# Antibody Fv variants against a Pseudomonadota DNA-binding protein

The target is a DNA-binding protein from Pseudomonadota, possibly a single domain of it: MQATEHSAETRRAVPEPQQFPPLESVTRPTVDTAAAAYYLNRKPQTCRAWACLENGPLRPIRISGRLAWPVSELRRVLGVA

The starting Fv, with its heavy chain (HC) and light chain (LC) each numbered sequentially: VH: EVQLLESGGGLVQPGGSLRLSCAASGFDFEDAIMSWVRQAPGKGLEWVSAINSFVDKIYYADSVKGRFTISRDNSKNTLYLQMNSLRAEDTAVYYCAKATSRGIYWGQGTLVTVSS VL: DIQMTQSPSSLSASVGDRVTITCRASQSISSYLNWYQQKPGKAPKLLIYAASSLQSGVPSRFSGSGSGTDFTLTISSLQPEDFATYYCQQYLSLWVETFGQGTKVEIK

Backbone model:
Amino acid sequence: MQATEHSAETRRAVPEPQQFPPLESVTRPTVDTAAAAYYLNRKPQTCRAWACLENGPLRPIRISGRLAWPVSELRRVLGVA
Amino acid sequence: EVQLLESGGGLVQPGGSLRLSCAASGFDFEDAIMSWVRQAPGKGLEWVSAINSFVDKIYYADSVKGRFTISRDNSKNTLYLQMNSLRAEDTAVYYCAKATSRGIYWGQGTLVTVSS
Amino acid sequence: DIQMTQSPSSLSASVGDRVTITCRASQSISSYLNWYQQKPGKAPKLLIYAASSLQSGVPSRFSGSGSGTDFTLTISSLQPEDFATYYCQQYLSLWVETFGQGTKVEIK
Repeated sequence: MQATEHSAETRRAVPEPQQFPPLESVTRPTVDTAAAAYYLNRKPQTCRAWACLENGPLRPIRISGRLAWPVSELRRVLGVA
Repeated sequence: EVQLLESGGGLVQPGGSLRLSCAASGFDFEDAIMSWVRQAPGKGLEWVSAINSFVDKIYYADSVKGRFTISRDNSKNTLYLQMNSLRAEDTAVYYCAKATSRGIYWGQGTLVTVSS
Repeated sequence: DIQMTQSPSSLSASVGDRVTITCRASQSISSYLNWYQQKPGKAPKLLIYAASSLQSGVPSRFSGSGSGTDFTLTISSLQPEDFATYYCQQYLSLWVETFGQGTKVEIK
């Protein structure tokens, strides 16, 4: 792939980390499963399993058929109110 | 179904040691906030210690700091409380607890009596 | 640290009475407040979670209200099985003083 050479010098062989804002700066009431998993340092499938089994430390809600994770619950679990 | 079963309580002399265990089932133990809560005879509920696996932090009440150690073994789904330098005021029923979206789930408790 | 102050520490009431117990947090806990019932020799039983949500299997005579710092548990018509000690508990932060000191409800 010819495009890889252009990006190598700016990255120094380390990819840019995933871009989620600090949790304390999030103003919306919910985030998606990818963001929730990022903040909890867990895999998205772990969060989806909690939604299915209802045995986890927090519970998502559904908005238009998609899982939405309340930011207040994430702050509570992480101890960063 | 979440289940928490405490064991290891008993009679011990002041200055002695005990280790409490809490066998857990019905959830992924490594993905939990676990705690110990105690209740002295005829008294209210007192939080003792917690371990939060999401931020890798352990917390103790001032009354037990330096004497008690909370730990867990994820391969055995077991929470522990190592209690050293026991005092009469540590006499209580000790409950294992799990944080949930609805607060906490309680175990059945195990009695620790510290007496000469 | 979040301090929970519960009032009264005890009360006497008759079957059929309306009973009100209050709980105050030293700082806002939003609606992260539980109410428990405890009978002698038993573990605490969850009655109300999230300040006002009734736990499954709990009679509808129990209700909770409040948010922020001031919370109330109400028993609309006291029954013989309701004579017990009641505790509030904040669960916004689980690693500091999380419980009120309890309210004992006794038969008059």

All structures and binding changes here are computed predictions, with nothing measured at the bench.

## CDR-H2, CDR-H3 and CDR-L3 contacts

Round 1 pairs HC V55T with HC S101G. In the starting design, V55 in CDR-H2 rests against target L78, and S101 in CDR-H3 rests against target L58. Together, the mutations strengthen predicted binding, and this variant becomes the parent sequence.

T55, much like valine in shape, keeps the L78 contact. G101 gives up the L58 packing and forms a main-chain hydrogen bond with the backbone of target G56, while LC W95 picks up target V77. Glycine may let CDR-H3 settle closer to the target's loop, but this round cannot divide the credit between the mutations.

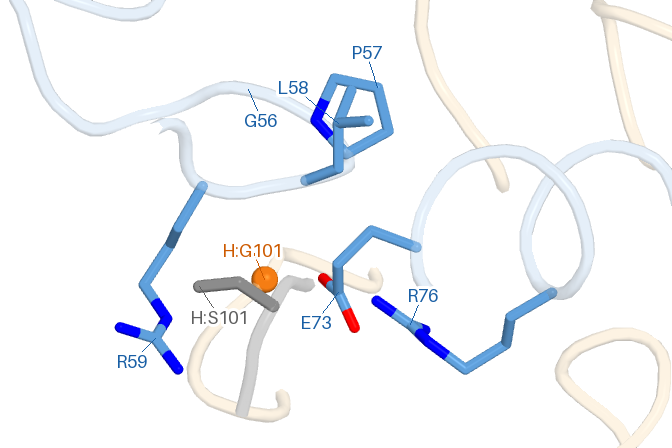
HC S101G beside target G56, P57, L58 and R59, with the old side chain in gray, the new one in orange and target residues in blue. Here and below, any dashes link polar atoms that lie close in one sampled model; a bond that most other predictions lack is treated as absent in the text.

Round 2 makes LC Y91D in CDR-L3, where the tyrosine lies against target R76. Predicted binding by this variant surpasses that of the parent sequence, so D91 is carried forward.

The aspartate forms a salt bridge with R76, and its backbone hydrogen bonds to the same residue. In CDR-H3, HC T100 now touches target N55 and HC R102 touches target E54. A negative charge beside this helical arginine is the likely benefit.

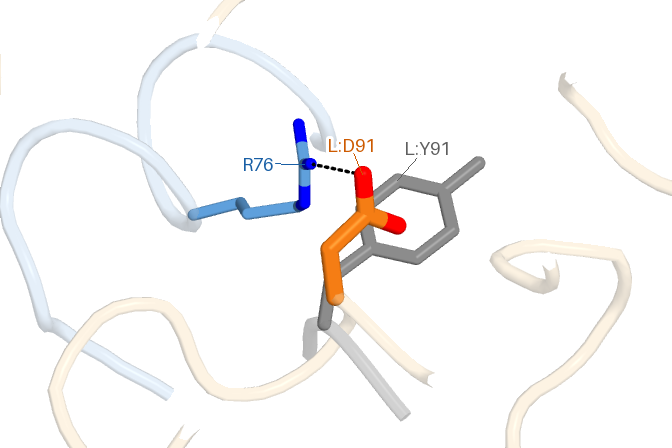
LC Y91D next to target R76.

## The rim of the interface

Round 3 combines HC T100V and HC Y105R in CDR-H3. T100 sits against target N55, while Y105 only grazes target E54 and N55. The pair hurts binding in the model and is dropped.

V100 still touches N55, but R105 finds no stable partner, even with an acidic residue nearby. The salt bridge from LC D91 to target R76 also disappears. Losing the threonine hydroxyl or adding an unpaired charge could each be costly, and the two cannot be separated here.

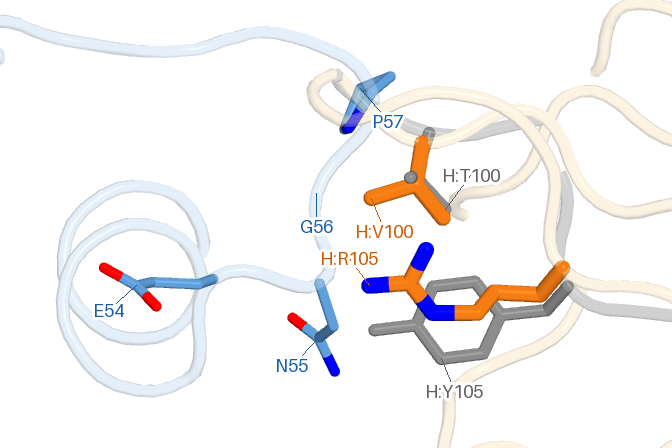
HC T100V and HC Y105R near target E54, N55, G56 and P57.

In round 4 the binder is changed by LC Q55H, at a CDR-L2 position with no lasting target contact. The prediction is no net effect on binding, and the parent sequence keeps Q55.

The histidine does not engage the target either, which probably explains the indifference. LC L94 gains a contact with target P57, without evident benefit.

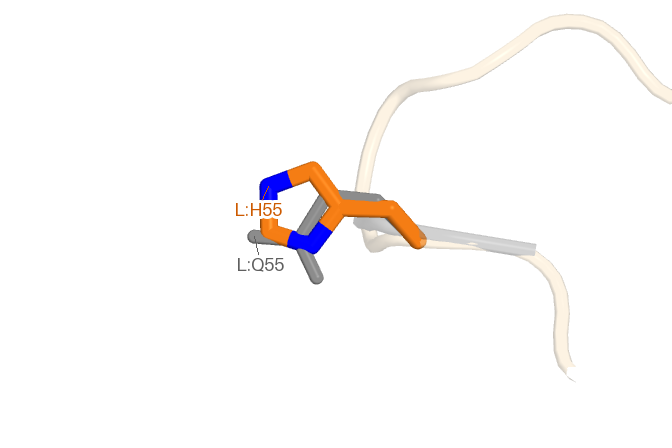
LC Q55H, with no target residue close enough to show.

Round 5 tests HC A99T in CDR-H3, where the alanine just brushes target P57. The mutation is predicted to destabilize the complex and is not kept.

Threonine makes the same marginal contact, while neighboring HC T100 loses its hold on target N55. A branched side chain may disturb the loop's shape at a spot where alanine fits comfortably.

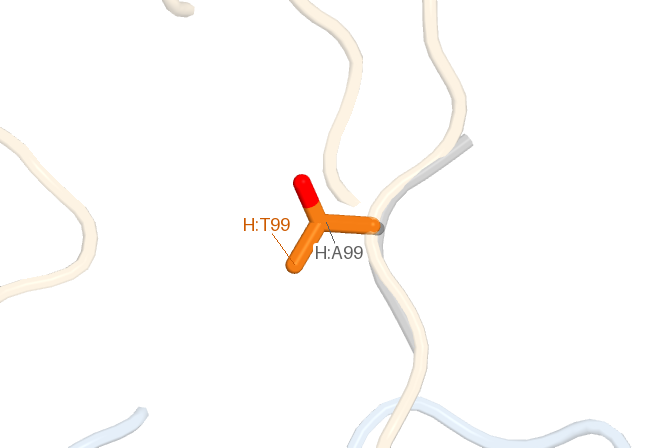
HC A99T, with no target residue near enough to draw.

Round 6 introduces HC I58T in CDR-H2, replacing an isoleucine that makes no consistent contact with the target. With this mutation, the binder is expected to bind more loosely, so I58 stays.

T58 is also out of contact, and the salt bridge between LC D91 and target R76 is lost. The isoleucine may help support the binding loops, but the contacts offer no direct explanation.

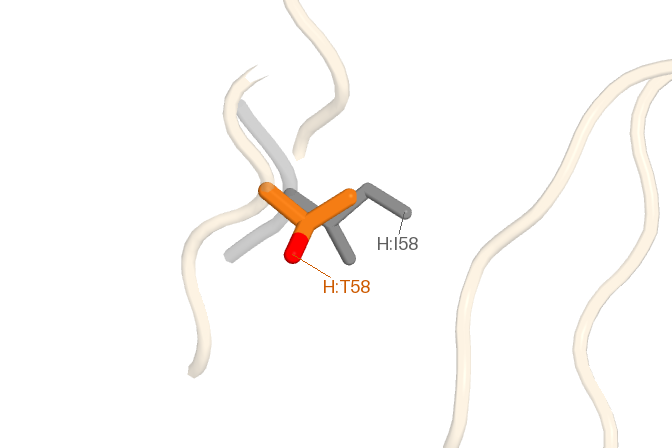
HC I58T, which has no target residue in close range.

## The pocket around HC 54

Round 7 makes HC F54W. This CDR-H2 phenylalanine nestles among target L40, R42, W50, P57 and V77, a largely hydrophobic group drawn from both helices and loops. The mutation greatly weakens predicted binding and is discarded.

Tryptophan hydrogen bonds to the backbone of target L40 and reaches target L78, but loses W50. HC D31 gains packing against target R42. Meanwhile, the flanking residues let go: HC N52 loses its hydrogen bond to the target V77 backbone, HC S53 loses its backbone hydrogen bond to R42, and HC T55 leaves L78. The larger ring probably pushes CDR-H2 out of position, at a cost its new contacts cannot repay.

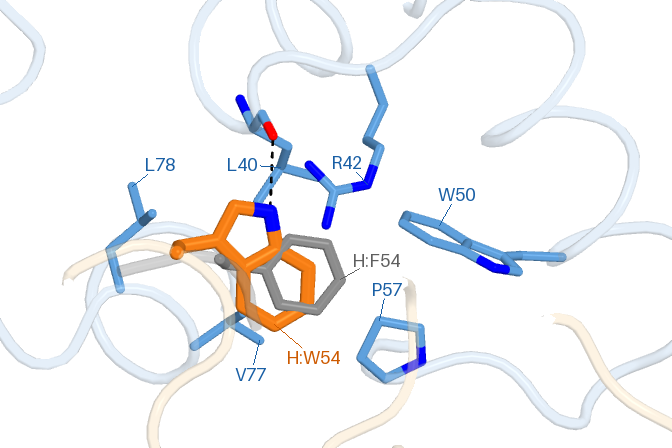
HC F54W among target L40, R42, W50, P57, V77 and L78.

Round 8 combines HC F54W with HC T100N, changing both the pocket phenylalanine and the threonine that touches target N55. Predicted binding trails far behind that of the parent sequence, and neither mutation is kept.

This time W54 retains target W50, and the N100 backbone hydrogen bonds to target R59. New contacts also form from HC G26, D31 and I33. Yet HC S53 and T55 again lose their partners, and HC G101 loses its bond to target G56. Since F54W alone produces a large drop, it is the likely cause. T100N does not rescue it, and its own effect is unknown.

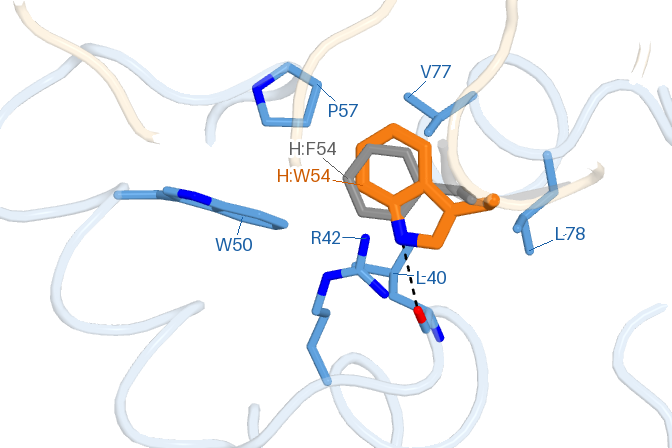
HC F54W in the double mutant, surrounded by target L40, R42, W50, P57, V77 and L78.

## Facing target R76 and the E54–R59 loop

Round 9 tries LC D91L, replacing the aspartate that holds target R76 through a salt bridge and a backbone hydrogen bond. In the prediction, this hurts binding, and D91 remains.

Leucine preserves the backbone bond but cannot pair with a charge, and HC R102 also slips off target E54. Both tyrosine and leucine fare worse than aspartate here, which suggests that charge matters more than hydrophobic bulk.

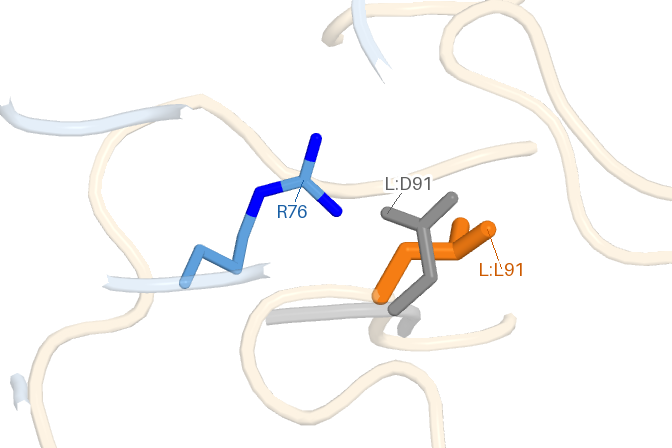
LC D91L beside target R76.

Round 10 changes the binder by HC G101S, restoring the original serine. In the parent sequence, the G101 backbone hydrogen bonds to target G56 and R59. What follows is a predicted impairment of binding, so glycine stays.

Serine keeps both bonds, adds a side-chain hydrogen bond to the G56 backbone, and packs against target L58 and R59. The contacts therefore do not explain the loss. Glycine may allow a backbone shape that is strained with serine. This isolated reversion suggests that S101G contributed in round 1, while the role of HC V55T remains open.

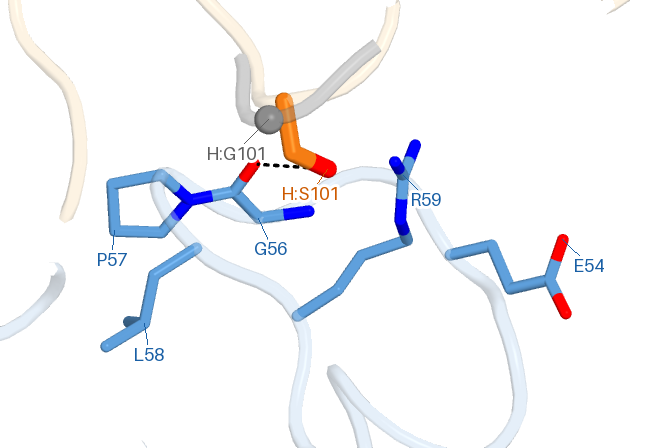
HC G101S alongside target E54, G56, P57, L58 and R59.

Round 11 makes HC Y105F, removing the hydroxyl from the tyrosine that skims target E54 and N55. The modelled complex is about as stable as before, and the parent sequence is retained.

F105 has no persistent target contact, so the hydroxyl appears dispensable. HC T100 loses target N55, as it does in round 5, which suggests that this lost contact alone does not account for that earlier drop.

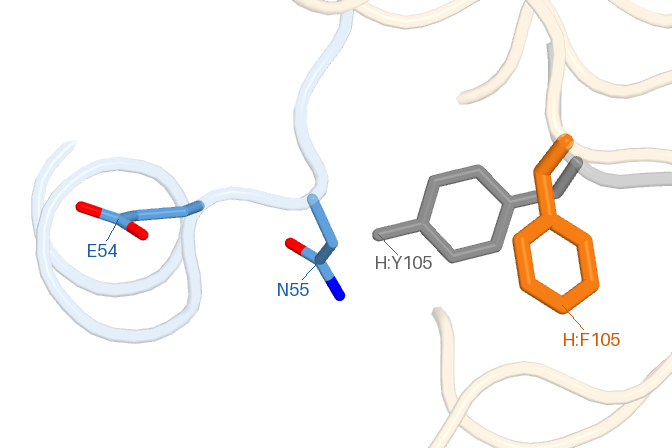
HC Y105F near target E54 and N55.

## CDR-H1 and CDR-L1

Round 12 introduces HC F29I in CDR-H1, where the phenylalanine has no regular contact with the target. Once it is in place, the binder is predicted to bind more tightly, and I29 joins the parent sequence.

Isoleucine does not engage the target either, so direct contacts cannot explain the gain. This position usually points into the antibody domain, and a smaller side chain might adjust how neighboring HC E30 and D31 meet target R42.

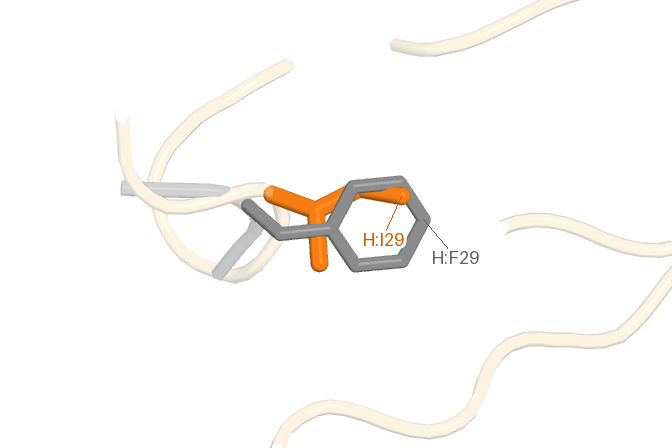
HC F29I, with no target residue close enough to appear.

Round 13 pairs HC G26N with LC Y32L. G26 lightly brushes target N55, while Y32 hydrogen bonds to target E73 and lies against both E73 and R76. The pair leaves predicted binding essentially unchanged and is not carried forward.

N26 remains at the fringe of N55. L32 keeps the R76 packing but loses E73 entirely. The E73 contact may be dispensable, although offsetting effects of the two mutations cannot be excluded.

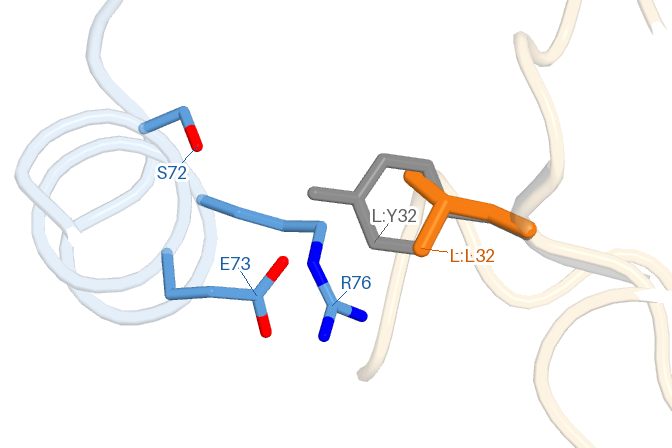
LC Y32L near target S72, E73 and R76.

## Charged residues in CDR-L3 and CDR-H3

Round 14 tests LC D91E. In the current parent sequence, D91 holds target R76 through its backbone hydrogen bond, and the salt bridge is no longer a steady feature. Predicted binding by the variant resembles that of the parent sequence, which keeps D91.

Glutamate retains the backbone bond. HC V2, G26 and F27 gain contacts with target N55, while HC G101 loses its bonds to target G56 and R59, and HC R102 loses its salt bridge to target E54. These shifts may cancel out. Either acid seems to suit position 91, perhaps through general attraction to R76 more than a fixed ion pair.

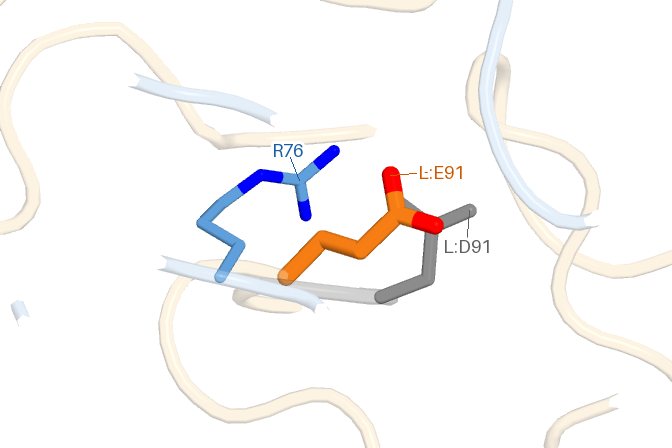
LC D91E next to target R76.

Round 15 makes HC R102H, replacing the arginine that lies against target E54 and forms a salt bridge with it. This neither helps nor hurts computed binding, and R102 stays.

Histidine hydrogen bonds to the E54 backbone and packs against target E54 and R59. HC Y105 also bonds to the E54 backbone, LC L92 gains a backbone bond to target R76, and LC L94 loses target V77. The new polar contacts plausibly make up for the salt bridge.

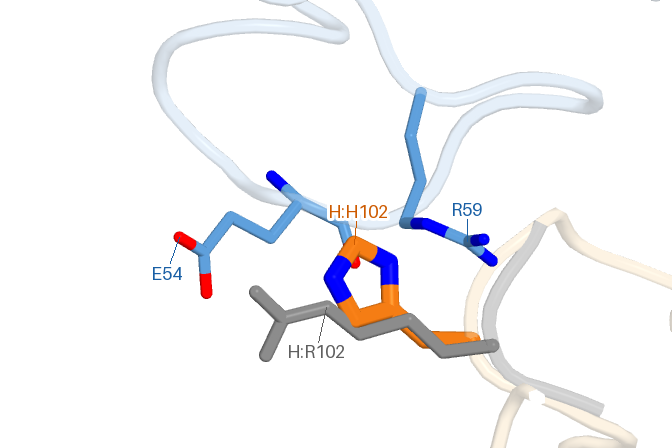
HC R102H with target E54 and R59.

Round 16 changes the binder by HC R102L and LC D91E together, altering the salt bridge partner of target E54 and the backbone partner of target R76. The predicted result is impaired binding, and the pair is dropped.

L102 packs against target R59 but no longer engages E54, while E91 keeps its backbone bond. As in round 14, HC G26 and F27 gain target N55 and HC G101 loses its hydrogen bonds. HC D31 also gains target W50, and LC Y32 loses its packing on target E73. Because D91E alone is neutral, suspicion falls on leucine, which cannot hydrogen bond through its side chain as arginine and histidine can. R102L is not tested alone, however.

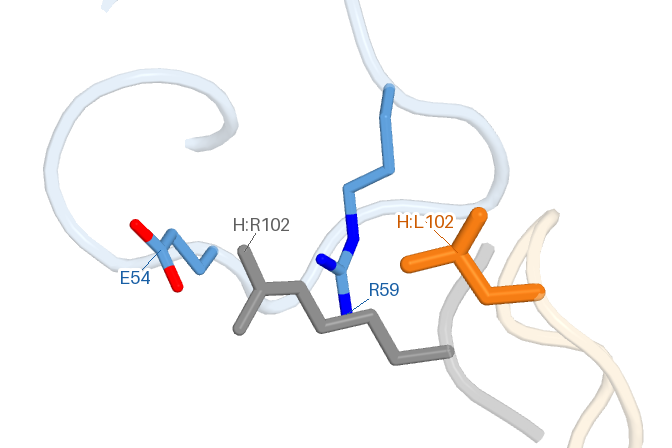
HC R102L with target E54 and R59.

## What this target wants from a binder

The best design is the round 12 variant, carrying HC F29I, HC V55T, HC S101G and LC Y91D. Its predicted binding is far better than that of the starting Fv, and its interface is modelled with confidence.

Its sequence is: VH: EVQLLESGGGLVQPGGSLRLSCAASGFDIEDAIMSWVRQAPGKGLEWVSAINSFTDKIYYADSVKGRFTISRDNSKNTLYLQMNSLRAEDTAVYYCAKATGRGIYWGQGTLVTVSS VL: DIQMTQSPSSLSASVGDRVTITCRASQSISSYLNWYQQKPGKAPKLLIYAASSLQSGVPSRFSGSGSGTDFTLTISSLQPEDFATYYCQQDLSLWVETFGQGTKVEIK

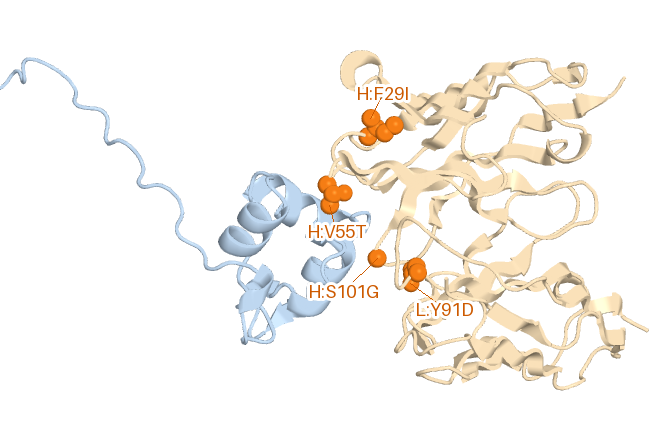
The whole final complex, with the target in pale blue, the binder in pale orange and side chains that differ from the start as orange spheres.

The predictions favor phenylalanine at HC 54, seated among target L40, R42, W50, P57 and V77. Around it, HC N52 bonds to the V77 backbone and HC T55 touches target L78. R42 is held by a salt bridge from HC D31 and by the backbones of HC E30 and S53.

Along the target's E54–R59 loop, they favor alanine at HC 99, glycine at HC 101, and a hydrogen bond donor such as arginine or histidine at HC 102. HC K98 and T100 contact target N55, and LC Y49 rests against R59. Beside target R76, they favor an acid at LC 91, with LC Y32, L94 and W95 supplying the surrounding packing. Away from direct contact, isoleucine is preferred at both HC 29 and HC 58.

Above all, the predictions argue against tryptophan at HC 54. They also disfavor threonine at HC 58 or 99, serine at HC 101, tyrosine or leucine at LC 91, and probably leucine at HC 102. Extra contacts alone are a poor guide, since a side chain that touches more of this target can still lower predicted binding.